# Mutating a nanobody against ribosomal protein bS6

The target is small ribosomal subunit protein bS6 from the Microgenomates group.

Target sequence: MIILQLQKMSYNLTLVLKSTLNTEDRKKISQKVKSNFDKAKITQSDWGQKALAYPIKREASGVFINMDIETEERLKSDFEKTLNSDSNILRHLLIRTN

Starting nanobody, numbered sequentially along the chain: QVQLQESGGGLVQAGGSLRLSCAAAGRIDGDYVMGWFRQAPGKEREFVGTMVLAVGTTYYADSVKGRFIISRDNAKNTVYLQMNSLKPEDTAVYYCAAFRLSSSVTPPEGYWGQGTQVTVSS

The predicted pose of the binder on its target:
């Protein structure tokens, strides 16, 4: 008997991107982030450009993208390092939601 | 530097409601995500819900969706957790947390309150 154990992991990821990015660049960045997951259900919400209460890296506004991520995979150990290496991503916040 | 103080916990019968408050001392604007978490005895701390303050958007754990509502009073620097249709499995110490948007891994580093006990009797 083969026991299949499906362990779903869910996360909420908030990204704050440079406001100088055009729509195509924003799409490229979000697709790059999603490519870190082979088999995940990802629901993206685009929240648009918002003024920041405090500047982030001298930016007074940012483009907010939110992703609900449902996956059976562990997060790759270098996932957040990959986000940190992209200068167009001013900030991110990853919260496990289950 | 942020200090958080939860209040509003107590004993309630199943099906009842409670409203928790999280009062912040220190600046909580724009680049914070406010969160509610809970911990039952002998169990790991569990995510309940968040509010991204820059946009006001909320997210909830599946176990509480449709029953719990996070709201904010900007004038009072306070975040609330309205808990409706409470069940015995909601019994836990409830913690408020504030996370700056950052590159931290999960669980994110942040500021935490001391917790408030919620007990739901059958």
């Amino acid at each position: 008997m083969i026991i299949l154990q499906l362990q779903k992991m869910s996360y909420n990821l908030t990204l704050v991107l440079k406001s100088t990015l055009n729509t195509e660049d924003r799409k490229k960045i979000s697709q790059k982030v999603k490519s870190n997951f082979d088999k995940a259900k990802i629901t993206q919400s685009d929240w648009g450009q918002k003024a920041l209460a405090y500047p982030i890296k001298r930016e007074a506004s940012g483009v907010f993208i939110n992703m609900d991520i449902e996956t059976e995979e562990r997060l790759k150990s270098d996932f957040e390092k990959t986000l940190n290496s992209d200068s167009n991503i001013l900030r991110h916040l990853l919260i496990r939601t289950n | 530097q942020v200090q958080l103080q939860e209040s509003g916990g107590g004993l309630v019968q199943a099906g009842g409601s409670l409203r928790l408050s999280c009062a912040a001392a220190g600046r909580i604007d724009g680049d914070y995500v406010m969160g509610w978490f809970r911990q039952a005895p002998g169990k790991e701390r569990e995510f309940v819900g968040t509010m991204v303050l820059a946009v006001g958007t909320t997210y909830y754990a599946d176990s509480v969706k449709g029953r719990f509502i996070i709201s904010r009073d900007n004038a009072k620097n306070t975040v609330y957790l309205q808990m409706n249709s409470l069940k015995p499995e909601d019994t836990a110490v409830y913690y408020c947390a504030a996370f700056r948007l950052s590159s931290s891994v999960t669980p994110p580093e942040g500021y935490w309150g001391q917790g408030t006990q919620v007990t739901v009797s059958s």

Every structure and outcome here is a computed prediction, with nothing measured in a laboratory.

## Candidate 1: L101I

Binder L101, in CDR3, rests against target R91 and L93. Is L101I a favourable change for binding?

Result: No, it is predicted to be unfavourable, and the starting design remains the parent sequence. No reliable binding pose emerges. Isoleucine is equally hydrophobic, so its branching near the backbone may be the problem.

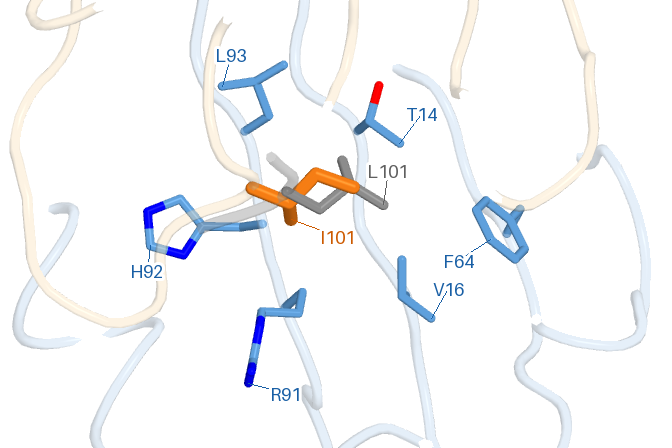
L101I near target R91 and L93, with the old side chain gray, the new one orange and target residues blue. Throughout, dashed lines are the polar contacts of just the one model drawn; the text goes by what most predictions agree on, which may be fewer bonds.

## Candidate 2: V105G

Binder V105, in CDR3, lies against target E80 and hydrogen-bonds to it through the backbone. What is V105G likely to do to binding?

Result: It is predicted to enhance binding and joins the parent sequence. Glycine keeps the hydrogen bond but gives up the packing, while binder L101 loses contact with target L93. A more flexible backbone may let the loop settle with less strain.

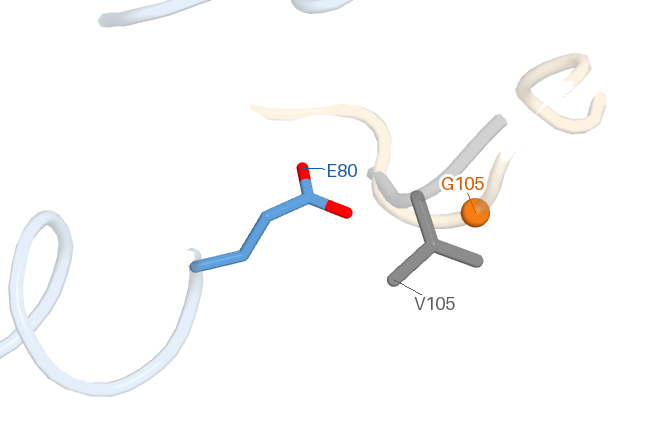
V105G beside target E80.

## Candidate 3: L101Q

Binder L101 now leans on target R91. Is there any binding benefit from L101Q?

Result: None. It is a large predicted liability, leaving no dependable model of the complex. The polar amide probably suits this largely nonpolar patch poorly.

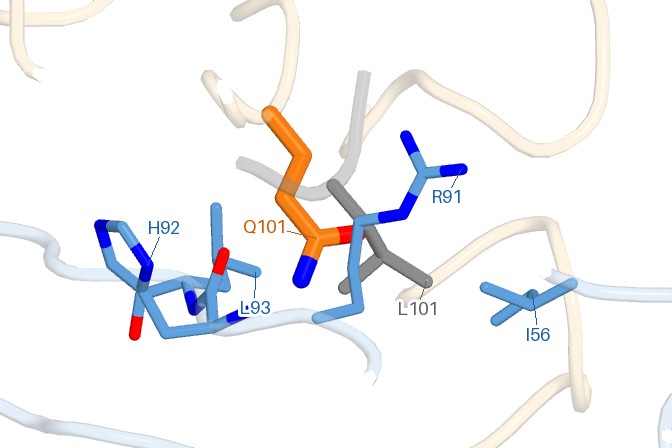
L101Q near target R91, H92 and L93.

## Candidate 4: V52I

Binder V52, in CDR2, contacts target F64. Does V52I favour binding?

Result: The prediction is neutral, so valine stays. Isoleucine reaches target W47 as well as F64. Binder L101 regains target L93, but binder G105 loses its hydrogen bond to target E80, so gains and losses may cancel.

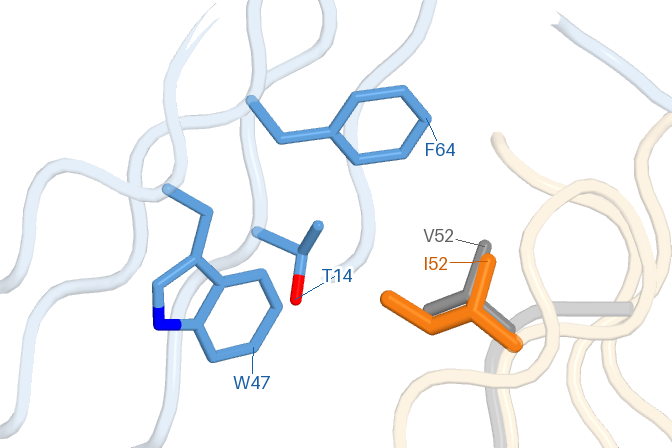
V52I with target T14, W47 and F64.

## Candidate 5: A54S

Binder A54, in CDR2, shares a backbone-to-backbone hydrogen bond with target A53. How is A54S likely to affect binding?

Result: Essentially no change is expected, and alanine is retained. Serine lacks that bond and only grazes target F64, suggesting that the bond is dispensable.

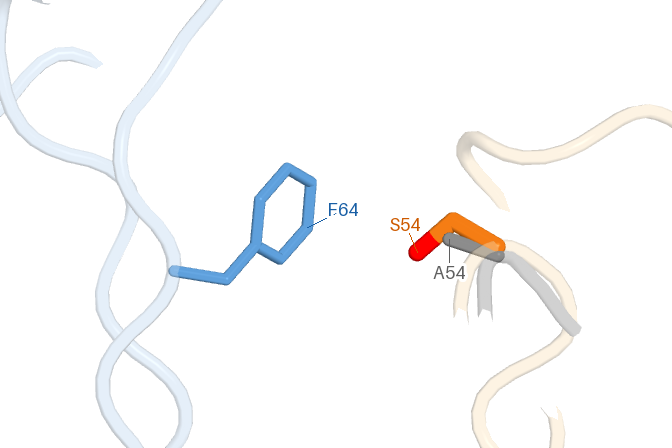
A54S near target F64, with the old binder laid onto the new pose.

## Candidate 6: A54P

Binder A54 still has its backbone bond to target A53. Does binding gain anything from A54P?

Result: No. It is predicted to be a severe liability, and the nanobody cannot be placed with confidence. Since serine loses the bond harmlessly, the likelier cause is that proline's ring forces an unsuitable shape on CDR2.

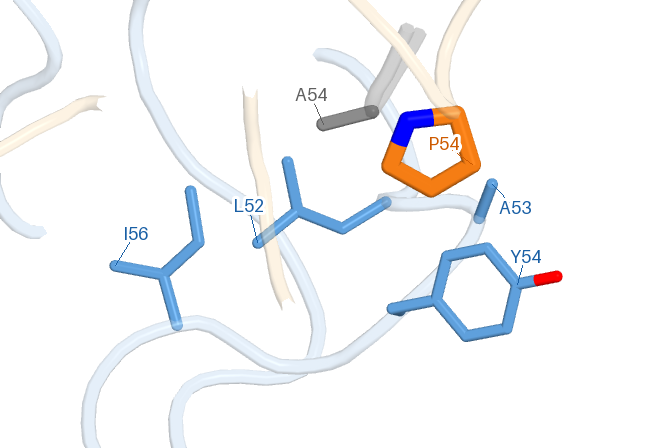
A54P laid onto the earlier design's pose, near target L52, A53 and Y54.

## Candidate 7: S102L

Binder S102, in CDR3, hydrogen-bonds to the backbone of target H92 through both its backbone and its side chain. Would S102L be favourable for binding?

Result: No, it is modelled as unfavourable. The backbone pairing survives, but the side-chain bond disappears, as does the bond from binder G105 to target E80. These losses may outweigh what binder L101 gains: a backbone hydrogen bond to target R91 and contact with target L93.

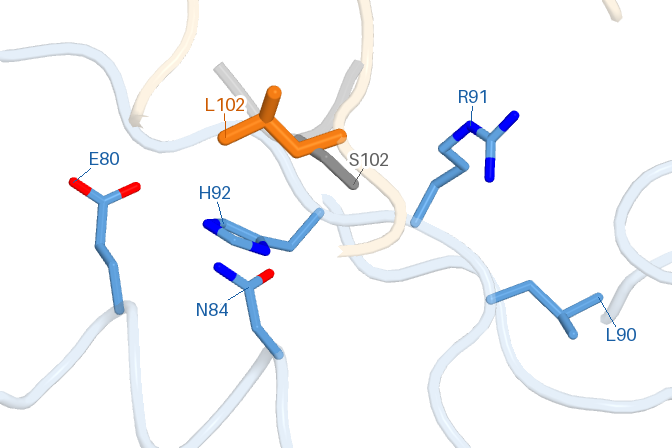
S102L among target N84, R91 and H92.

## Candidate 8: S104L

Binder S104, in CDR3, only brushes target E80. What should S104L do to binding?

Result: It is expected to diminish binding. Leucine hardly reaches target N84, and the nanobody shifts. Binder Y59 gains packing and a hydrogen bond with target N66, and binder L101 meets target L93. However, binder V52 and V55 leave target F64, and binder G105 loses its bond to target E80. The added bulk may favour a poorer overall fit.

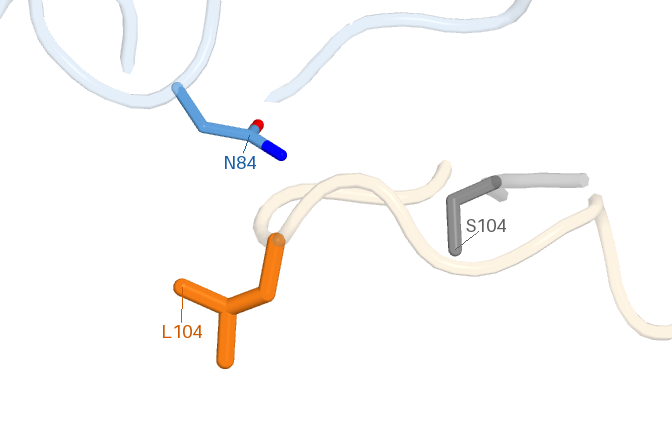
S104L near target N84, with the old binder superimposed on the new pose.

## Candidate 9: Y59I

Binder Y59, in CDR2, sits against target N12 and D68 and hydrogen-bonds to the latter. Any binding benefit from Y59I?

Result: Yes, a predicted benefit, and it joins V105G in the parent sequence. Isoleucine keeps target N12 but gives up D68, while binder L101 recovers target L93. A smaller side chain may let the nanobody sit better against the target's strands, making up for the lost bond.

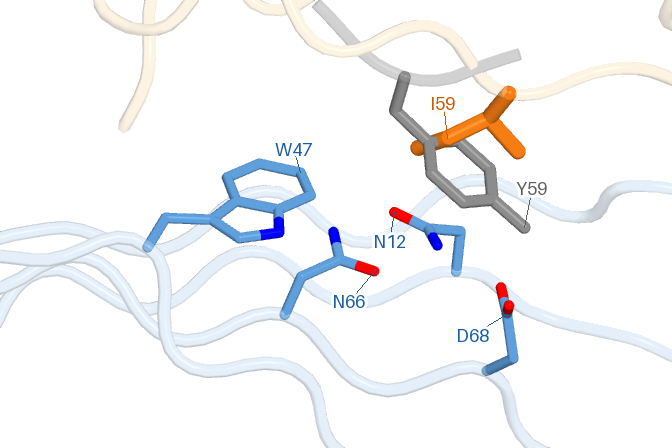
Y59I with target N12, W47, N66 and D68.

## Candidate 10: S103K

Binder S103, in CDR3, makes only glancing contact with target E80, H92 and L93. Is S103K favourable for binding?

Result: No, the computed effect is unfavourable. Lysine just skims target R91. Binder R100 no longer sits close to that like-charged arginine, but binder G105 loses its bond to target E80. Another positive charge near target R91 may be unwelcome.

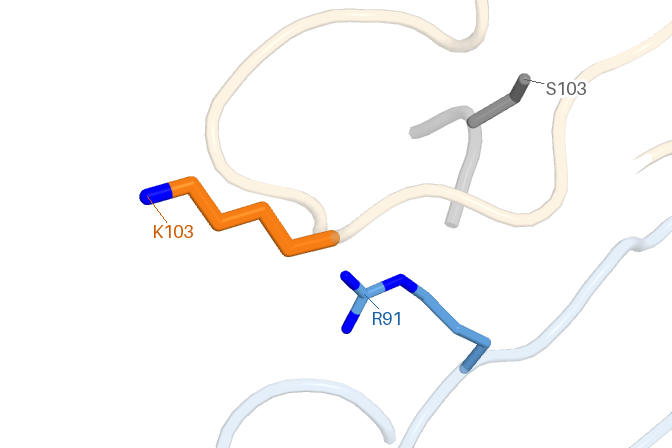
S103K near target R91, with the old binder overlaid on the new pose.

## Candidate 11: L101N

Binder L101 now nestles among target T14, F64, R91 and L93. What is the likely effect of L101N on binding?

Result: Predicted binding falls sharply, with no trustworthy pose. Asparagine is shorter and polar, and its resemblance to glutamine in outcome suggests that this site needs hydrophobic packing.

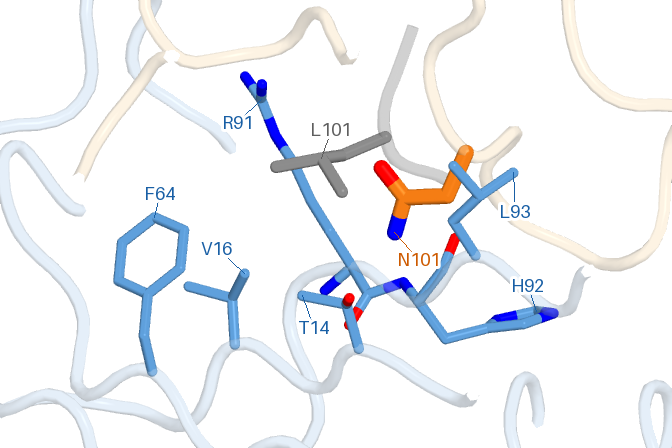
L101N placed on the earlier design's pose, among target T14, F64, R91 and L93.

## Candidate 12: D29Y

Binder D29, in CDR1, touches target A53. Does D29Y offer a binding benefit?

Result: No, it is a predicted liability. Tyrosine lies against target Y54 instead, and binder G105 loses its bond to target E80. The new aromatic contact does not itself explain the decline.

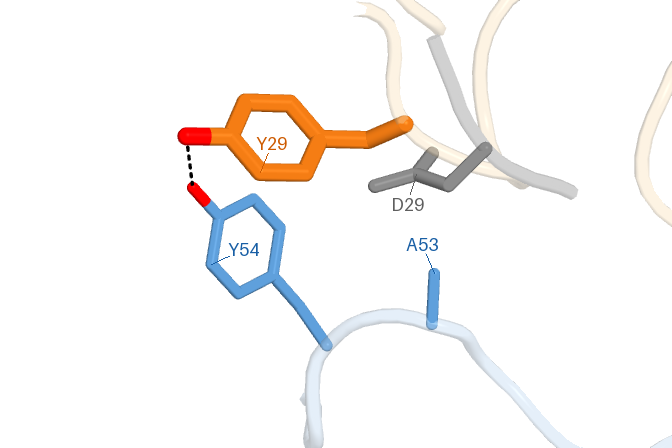
D29Y beside target A53 and Y54.

## Candidate 13: T57I

Binder T57, in CDR2, rests on target W47. Is T57I a change in binding's favour?

Result: No, the prediction is unfavourable. Isoleucine still meets the tryptophan, but the bond between binder G105 and target E80 is lost. Greater bulk or the missing hydroxyl may alter how the nanobody sits.

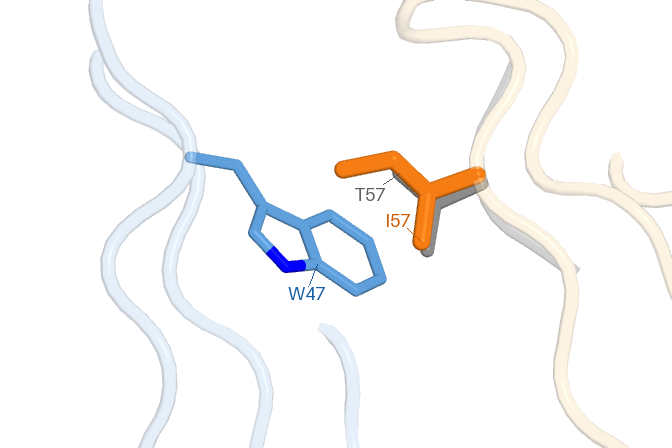
T57I against target W47.

## Candidate 14: S102H

Binder S102 now contacts target R91 and pairs backbones with target H92. What is S102H likely to do to binding?

Result: Next to nothing is predicted, so serine stays. Histidine preserves the backbone pairing, lies against target H92 and hydrogen-bonds to target N84. Binder S103 and S104 pick up target R91 and N84 respectively, while binder G105 loses its bond to target E80. Unlike leucine, histidine offers a side-chain hydrogen bond, which may compensate.

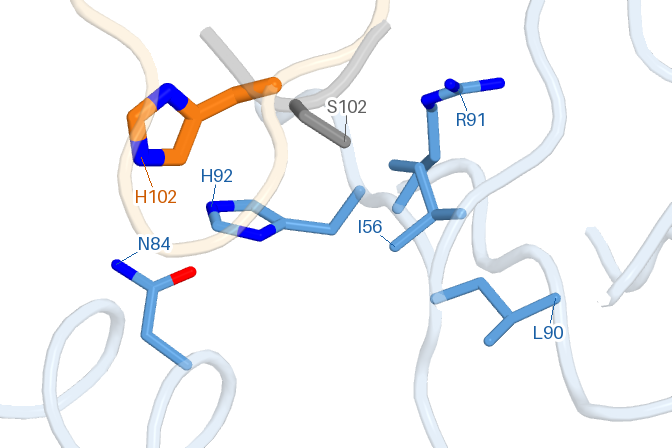
S102H among target N84, R91 and H92.

## Candidate 15: G105T

Binder G105 hydrogen-bonds through its backbone to target E80. Would binding benefit from G105T?

Result: No, it is a modelled liability. Threonine loses the bond and scarcely contacts target E80 and L94. Like valine, it branches near the backbone, which may hinder the loop's preferred shape.

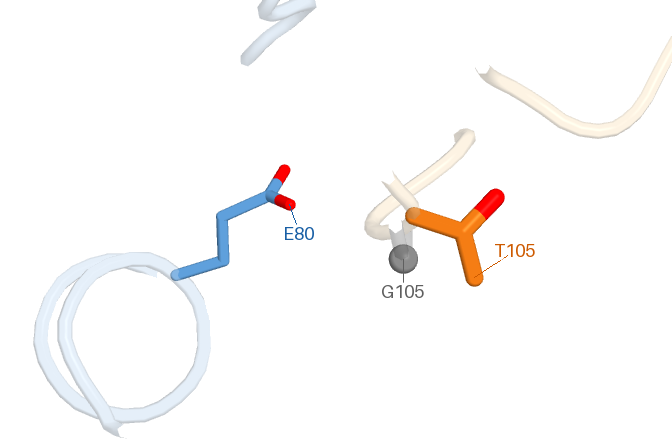
G105T beside target E80.

## Candidate 16: T57S

Binder T57 remains against target W47. Is T57S favourable for binding?

Result: Yes, it is predicted to be favourable and is carried forward. Serine also contacts target W47, so the contacts alone do not explain the gain. With serine ahead of threonine and isoleucine behind, a small polar side chain seems to fit best.

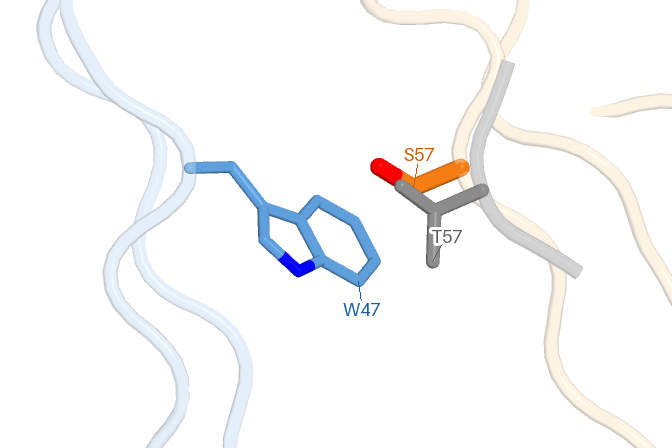
T57S against target W47.

## What this target wants from a binder

The best design overall is T57S/Y59I/V105G. Its interface is confidently modelled, and its predicted binding is far better than that of the starting nanobody.

Final sequence: QVQLQESGGGLVQAGGSLRLSCAAAGRIDGDYVMGWFRQAPGKEREFVGTMVLAVGSTIYADSVKGRFIISRDNAKNTVYLQMNSLKPEDTAVYYCAAFRLSSSGTPPEGYWGQGTQVTVSS

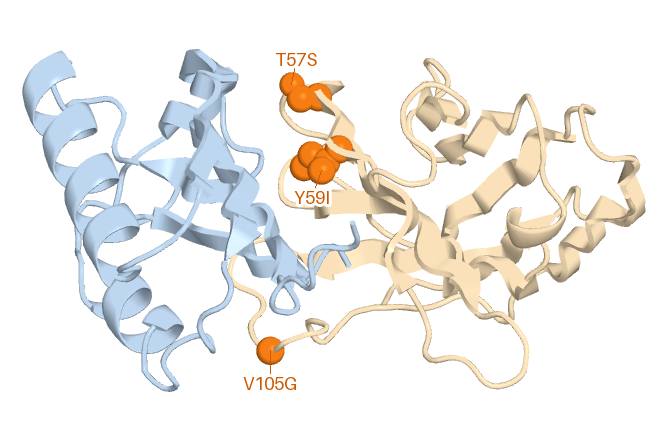
The final complex, with the target pale blue, the binder pale orange and the side chains that differ from the start as orange spheres.

The predictions favour nonpolar contact across the target's strands. Binder V52, A54 and V55 together cover target W47 and F64, binder V33, F99 and P108 gather around target L93, and binder framework residue F47 meets target I95 and T97. Binder L101, against target T14 and R91, is especially sensitive, with leucine preferred over isoleucine and strongly preferred over glutamine or asparagine.

CDR3 adds backbone hydrogen bonds, from binder S102 to target H92 and from binder G105 to target E80. The predictions favour serine or histidine at binder position 102 and glycine at 105. The E80 bond disappears in many poorer candidates but also in neutral ones, so it cannot alone decide an outcome.

In CDR2, the predictions favour less bulk beside target W47 and N12, with serine at binder position 57 and isoleucine at 59. Elsewhere in the binder, they argue strongly against proline at 54, and also against tyrosine at 29, leucine at 102 or 104, and lysine at 103.